User: How can a nanobody grip a mostly helical surface that mixes acidic side chains, aromatic rings and small polar groups? The target is the Clp protease adapter protein ClpS from an unclassified Symploca.

Target: MSVETIEKRSTARKHAPRYRVLLHNDDFNSMEYVVQVLISTVASLTQPEAVNIMMEAHISGIALVITCAQEHAEFYCETLKNNGLTSTMEPDE

Starting nanobody: QVQLQESGGGSVQAGGSLRLSCVASGSILRIVIMDWYRQAPGKQRELVAGINNSGRTMYGDFVKGRFTISRDNAKNTVYLQMDSLKPEDTAVYYCAALANLSKGLVNRYWGHGTQVTVSS

The predicted pose of the binder on its target:
């Protein structure tokens, strides 16, 4: 694979980069609180999805909340942290 | 236990401006997010803009710099300044808020909406 081929693939992606918003486990907040913060912060999440995210973070230490444009990911991540949850974000690649 | 009241809607010609306001009242410990959504007939409700308690904002892709969200925390009020309005902006605009009522209790509340009509 040549350097030119790699550059051509990169420049062909014209959409804004996407970011993963992640929830990390913590032992302080109740499961109910975590679920309520998730569905209240990210309006596209259903309650079952938020329960699954909370359980995955609990069991595995980390869970994907949502993948979205950078501006929205920054908003969600900051808001989750402002409500006492541990959240990070990273490029979706 | 939280009420949201929108105001400022109405009719304008294309290219005009409107400023929407939304006041939150009730038993509120603090408001974490205040948002605007809109819904046109036959379409799904879509995000217009949001602002969190740190002042960070987000906008729907269709806004393209034409609208500006701001908030006055002392008044539990959010504003949406809408400039360069187009007929496709015609919709009912809803205020929403994520609010803490007490520690360990948080919920999202919705207003009843205000009509915005933009004529060509």
């Amino acid at each position: 694979m040549s350097v030119e081929t790699i550059e051509k693939r990169s420049t062909a992606r014209k959409h804004a980069p996407r970011y993963r918003v992640l929830l990390h486990n913590d032992d302080f907040n109740s499961m109910e609180y975590v679920v309520q913060v998730l569905i209240s912060t990210v309006a596209s999440l259903t309650q079952p999805e938020a329960v699954n995210i909370m359980m995955e973070a609990h069991i595995s230490g980390i869970a994907l909340v949502i993948t979205c444009a950078q501006e929205h990911a920054e908003f969600y991540c900051e808001t989750l942290k402002n409500n006492g949850l541990t959240s990070t974000m990273e490029p979706d690649e | 236990q939280v009420q949201l009241q929108e105001s400022g809607g109405g009719s304008v010609q294309a290219g005009g401006s409107l400023r929407l306001s939304c006041v939150a009242s009730g038993s509120i410990l603090r408001i974490v997010i205040m948002d605007w959504y809109r819904q046109a007939p036959g379409k799904q409700r879509e995000l217009v803009a949001g602002i969190n308690n740190s002042g960070r904002t987000m906008y729907g892709d269709f806004v393209k710099g034409r609208f500006t969200i701001s908030r006055d925390n002392a008044k539990n009020t959010v504003y949406l300044q809408m400039d360069s309005l187009k007929p496709e902006d015609t919709a009912v605009y809803y205020c929403a808020a994520l609010a803490n009522l007490s520690k360990g209790l948080v919920n999202r509340y919705w207003g009843h909406g205000t009509q915005v009509t933009v004529s060509s």

Advisor: It has to cover the rings and give the polar groups partners to replace the water they lose. All structures and binding effects here are computed predictions, not laboratory measurements. Numbering runs sequentially along each chain, with no antibody scheme.

User: Is the nanobody's Asn100→Gln variant better, worse or the same for binding?

Advisor: About the same in the prediction, so the start remains the running best. In CDR3, Asn100 only grazes target Asn83, and the longer amide finds no steady partner.

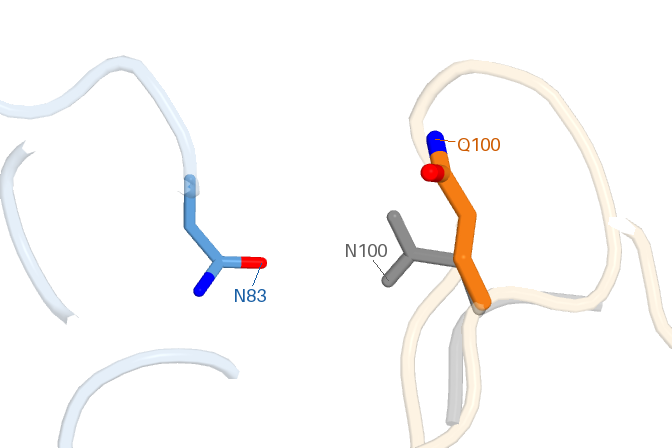
Asn100→Gln beside target Asn83, with the old side chain gray, the new one orange and target residues blue. Dashes in these pictures mark polar contacts in a single prediction; the description keeps to bonds found in a majority of the models.

User: Does Ile33→Val give the target a stronger partner?

Advisor: No, a roughly equivalent one is predicted, and isoleucine stays. This CDR1 residue rests against target Thr41, Phe75 and Thr79. Valine, one carbon smaller, keeps only Phe75, which suggests the threonine contacts add little.

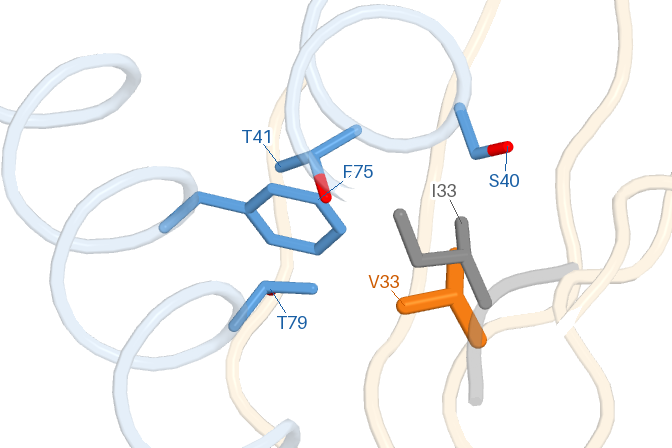
Ile33→Val with target Ser40, Thr41, Phe75 and Thr79.

User: Does Met58→His with Asn107→His bind more tightly?

Advisor: No, predicted binding is weaker, so both are dropped. Met58 in CDR2 lies against target Glu71, His72, Phe75 and Tyr76, while Asn107 in CDR3 just brushes target Gln36 and Ser40. The variant cannot be placed reliably. Losing methionine's flexible, nonpolar cover for the rings is a plausible cause, but neither mutation is isolated.

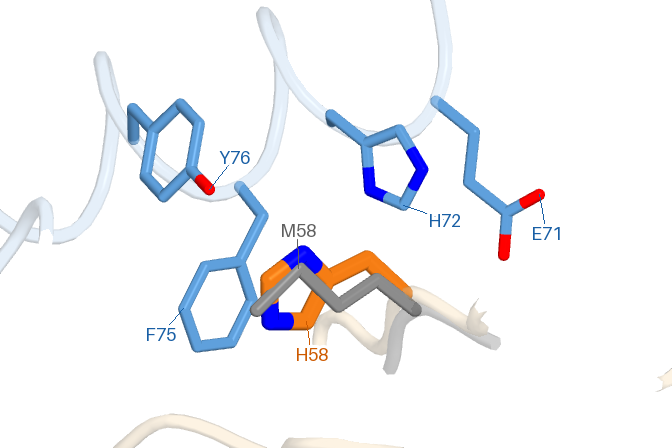
Met58→His with target Glu71, His72, Phe75 and Tyr76.

User: Does Leu98→Ala improve binding, or is it a liability?

Advisor: It improves predicted binding greatly and becomes the running best. Leucine in CDR3 presses on target Ser40 and Thr41, whereas alanine meets only Ser40. Leucine may be too bulky here, with a lone methyl letting the loop settle against the helix.

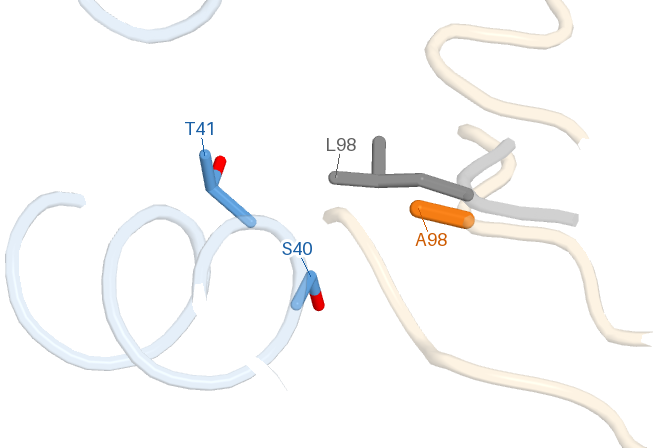
Leu98→Ala with target Ser40 and Thr41.

User: Does Gly104→Asn reduce the binder's hold?

Advisor: No, the modelled hold becomes firmer, and the mutation is kept. Glycine in CDR3 skims target Tyr33, and asparagine skims Gln36 as well. Binder Val106 trades target Ser40 for Val37, and binder Arg108 now leans on that serine, so the benefit may come through these neighbours.

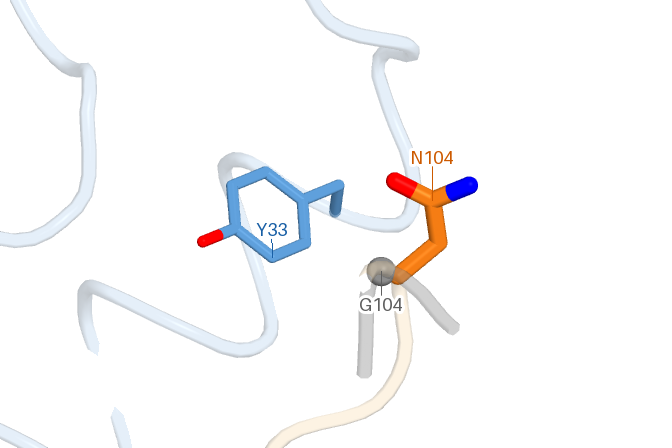
Gly104→Asn with target Tyr33.

User: Does Lys103→Gln with Asn104→Ser lose affinity?

Advisor: No, predicted affinity is about preserved, and the running best stands. Before and after, these CDR3 positions make only glancing contact, 103 with target Tyr33 and 104 with Tyr33 and Gln36. The binder's framework Tyr37 leaves target Ala43 at no evident cost.

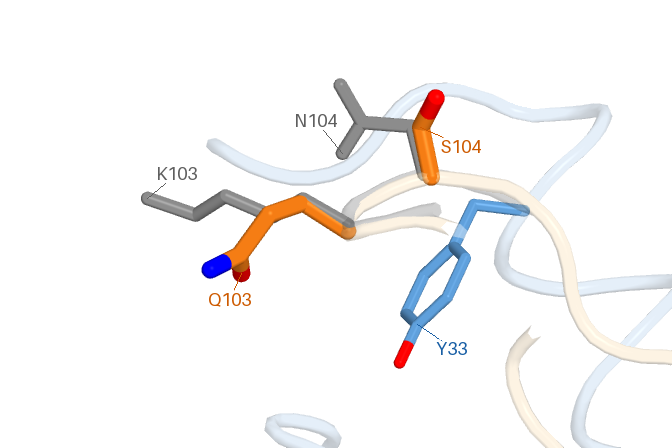
Lys103→Gln and Asn104→Ser with target Tyr33.

User: Is Arg108→Met better, worse or the same?

Advisor: Far worse in the prediction, so arginine stays. From CDR3 it hydrogen-bonds to the backbone of target Ser40 and lies against Ser40 and Ala43. Methionine hardly reaches that serine, and its side chain cannot donate the bond, which probably explains much of the loss.

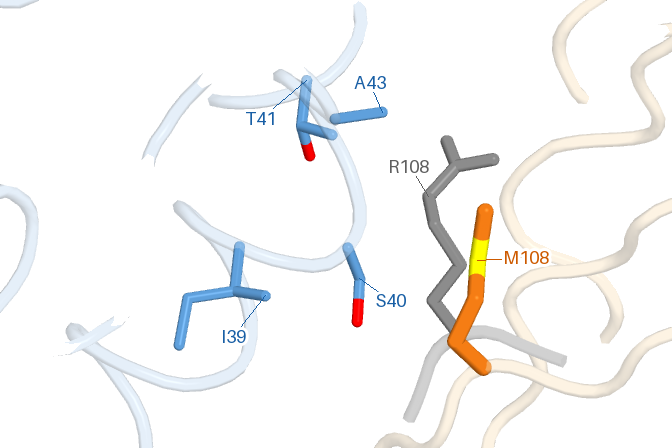
Arg108→Met with target Ile39, Ser40, Thr41 and Ala43.

User: Does Asn52→Leu with Ser54→Thr make a stronger partner?

Advisor: No, a weaker one is expected, and neither CDR2 mutation is kept. Asn52 sits on target Phe75 and hydrogen-bonds to Glu78 and Thr79; leucine touches all three without bonding. Position 54 switches its hydrogen bond from target Asn82 to Glu78.

Binder Arg30 gains bonds to target Asn82, but binder Val32 leaves target Asn83, and binder Val106 loses its backbone bond to target Gln36. Covering polar groups with leucine may be costly, though this trial cannot separate the two mutations.

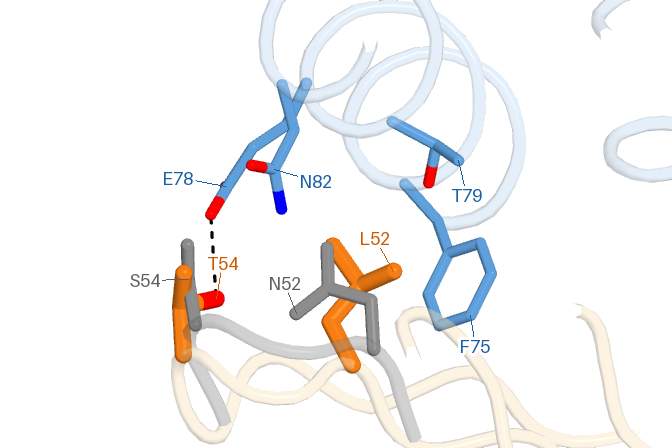
Asn52→Leu and Ser54→Thr with target Phe75, Glu78, Thr79 and Asn82.

User: Does Ser54→Val with Ala98→Leu bind more tightly?

Advisor: No, computed binding is far weaker, and both are discarded. No reliable bound arrangement emerges. Valine lacks the hydroxyl that bonds to target Asn82, and leucine restores bulk beside target Ser40. Leucine is already disfavored there, so valine's share is unknown.

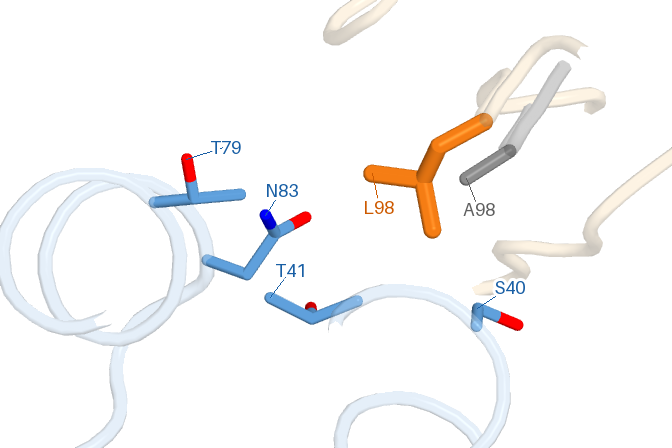
Ala98→Leu with target Ser40, Thr41, Thr79 and Asn83.

User: Is Arg56→Thr an improvement or a liability?

Advisor: A predicted liability, so it is not kept. Arg56 in CDR2 stretches across target Glu74, Phe75 and Glu78, forming salt bridges with both glutamates. Threonine still touches the ring and hydrogen-bonds to Glu78, but a short neutral group apparently cannot replace the charge pairing.

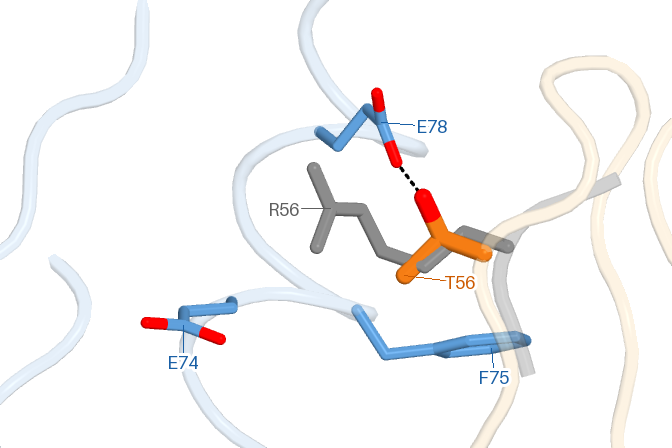
Arg56→Thr with target Glu74, Phe75 and Glu78.

User: Does Gly50→Leu with Leu105→Phe reduce the hold?

Advisor: Yes, the modelled hold is greatly reduced, and both are dropped. Faint contacts become closer packing: position 50 in CDR2 on target Phe75, and 105 in CDR3 on target Gln36. Binder Arg30 gains a bond to target Asn82, and binder Val106 reaches target Tyr33. However, binder Met58 and Tyr59 lose target Glu71, and binder Arg108 loses target Ala43, suggesting that added bulk shifts the nanobody.

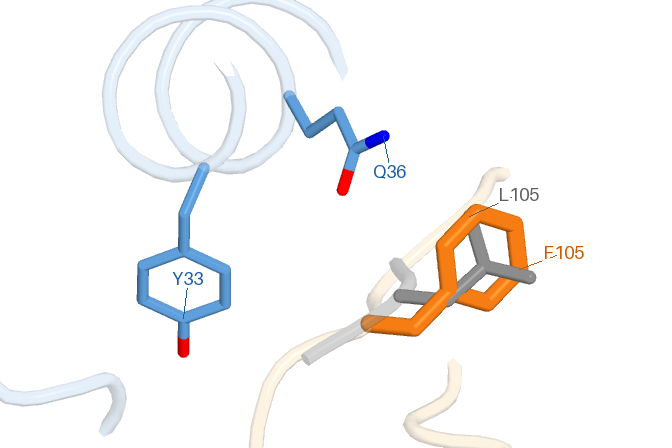
Leu105→Phe with target Tyr33 and Gln36.

User: Does Val32→Ser with Leu105→Tyr lose affinity?

Advisor: No, it gains predicted affinity and becomes the running best. In CDR1, valine rests on target Asn83, while serine only grazes Thr79 and Asn83. Tyrosine lies against target Gln36, which leucine scarcely reaches. Less nonpolar bulk beside one amide, or a ring against the other, could account for the gain.

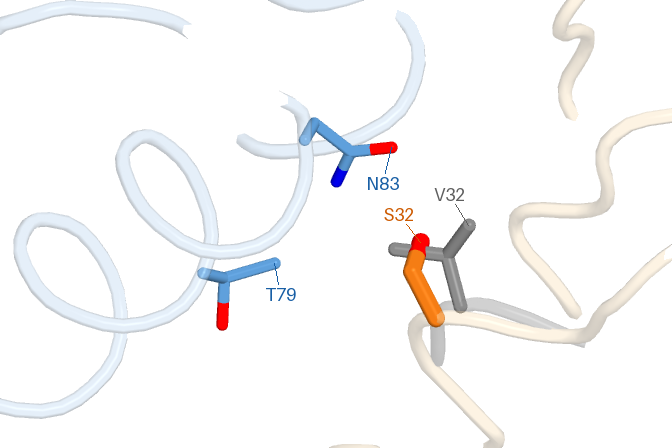
Val32→Ser with target Thr79 and Asn83.

User: Is Ser32→Leu better, worse or the same?

Advisor: Worse in the prediction, so serine stays. Leucine turns a light touch on target Asn83 into closer packing, yet this polar patch seems to prefer a small, polar neighbour.

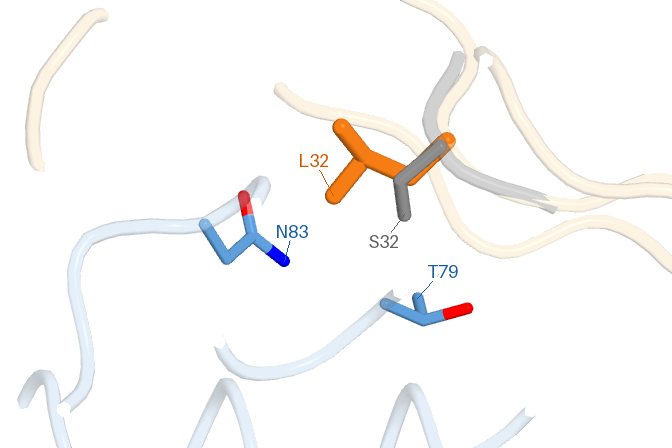
Ser32→Leu with target Thr79 and Asn83.

User: Does Ala98→His with Asn104→Tyr make a stronger partner?

Advisor: No, a far weaker one is predicted, and neither is kept. Histidine retains alanine's contact with target Ser40 and adds a hydrogen bond to its backbone. Tyrosine, like asparagine, only skims target Tyr33 and Gln36. Crowding at 98 would match leucine's behaviour there, but tyrosine may contribute.

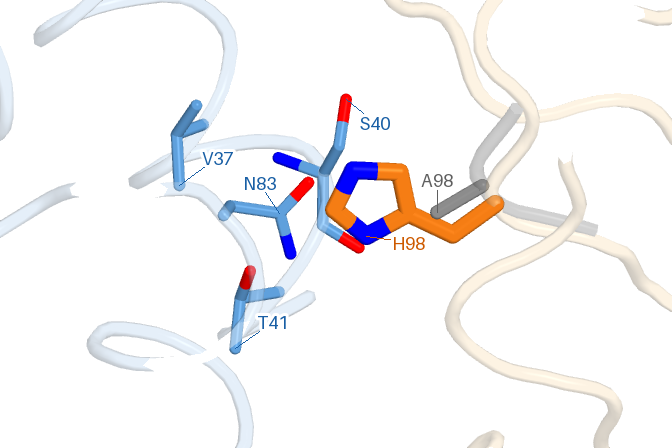
Ala98→His with target Val37, Ser40, Thr41 and Asn83.

User: Does Ala98→Ser bind more tightly?

Advisor: No, computed binding is essentially unchanged, and alanine stays. Serine still touches target Ser40 and now bonds to its backbone, while binder Arg108 loses its own bond there and its packing on target Ser40 and Ala43. The gain and losses may cancel.

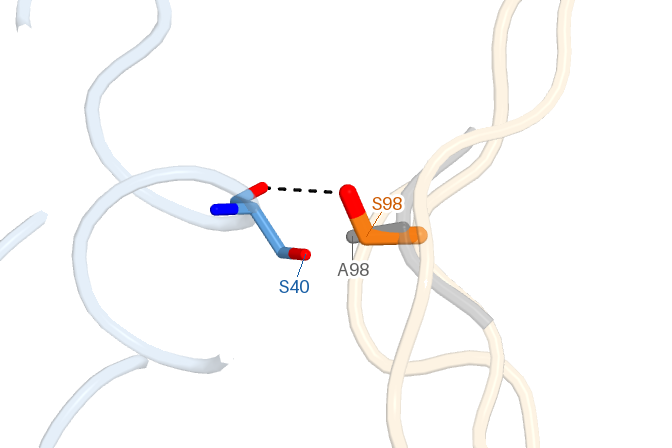
Ala98→Ser with target Ser40.

User: Does Gly50→Leu alone improve binding, or is it a liability?

Advisor: It is a large predicted liability, so glycine stays. Leucine presses on target Phe75, which glycine only brushes. Again binder Met58 and Tyr59 lose target Glu71, and binder Arg108 loses target Ala43. Leucine probably acts as a wedge, which could also explain its earlier paired trial.

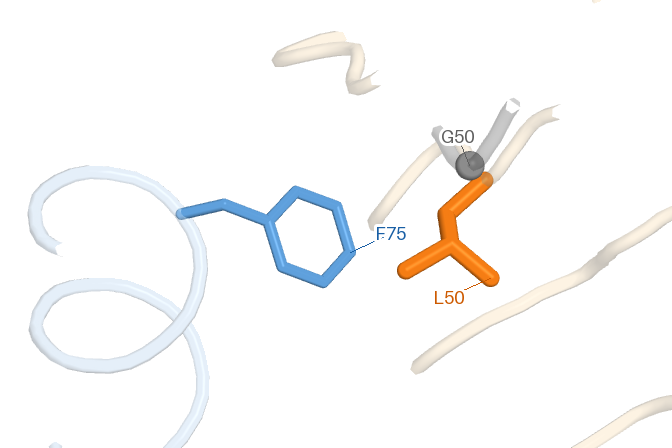
Gly50→Leu with target Phe75.

User: Which design is best overall?

Advisor: The one carrying Val32→Ser, Leu98→Ala, Gly104→Asn and Leu105→Tyr. It is predicted to bind far better than the start, with a confidently modelled interface.

Final nanobody: QVQLQESGGGSVQAGGSLRLSCVASGSILRISIMDWYRQAPGKQRELVAGINNSGRTMYGDFVKGRFTISRDNAKNTVYLQMDSLKPEDTAVYYCAAAANLSKNYVNRYWGHGTQVTVSS

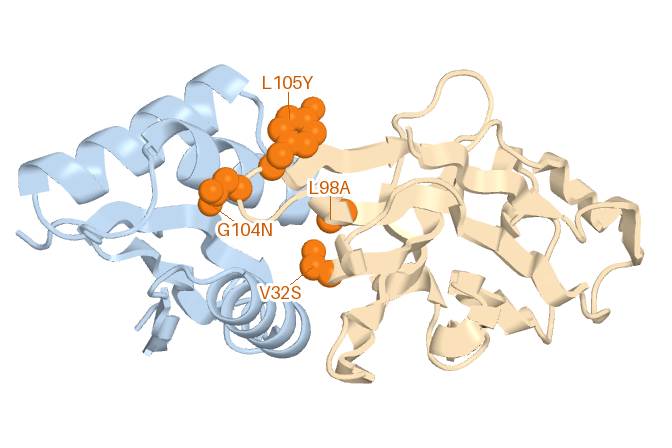
The final complex, with the target pale blue, the binder pale orange and side chains that differ from the start as orange spheres.

User: What does this target want from a binder?

Advisor: Around target Phe75, the predictions favor nonpolar cover from binder Ile33 (or valine) and Met58, bordered by polar partners. Binder Arg56 supplies positive charge for target Glu74 and Glu78. Hydrogen bonds run from binder Asn52 to target Glu78 and Thr79, from binder Asn53 and Ser54 to target Asn82, and from the binder's Tyr59 backbone to target Glu71 and His72.

At target Ser40, they favor a small residue at binder position 98, alanine or serine, together with Arg108. Binder Tyr105 and Val106 cover target Gln36, with binder Asn104 preferred over glycine nearby.

They disfavor bulk at binder positions 32, 50 and 98, and losing the arginine at 56 or 108. At this site, a larger side chain can add contact and still weaken predicted binding.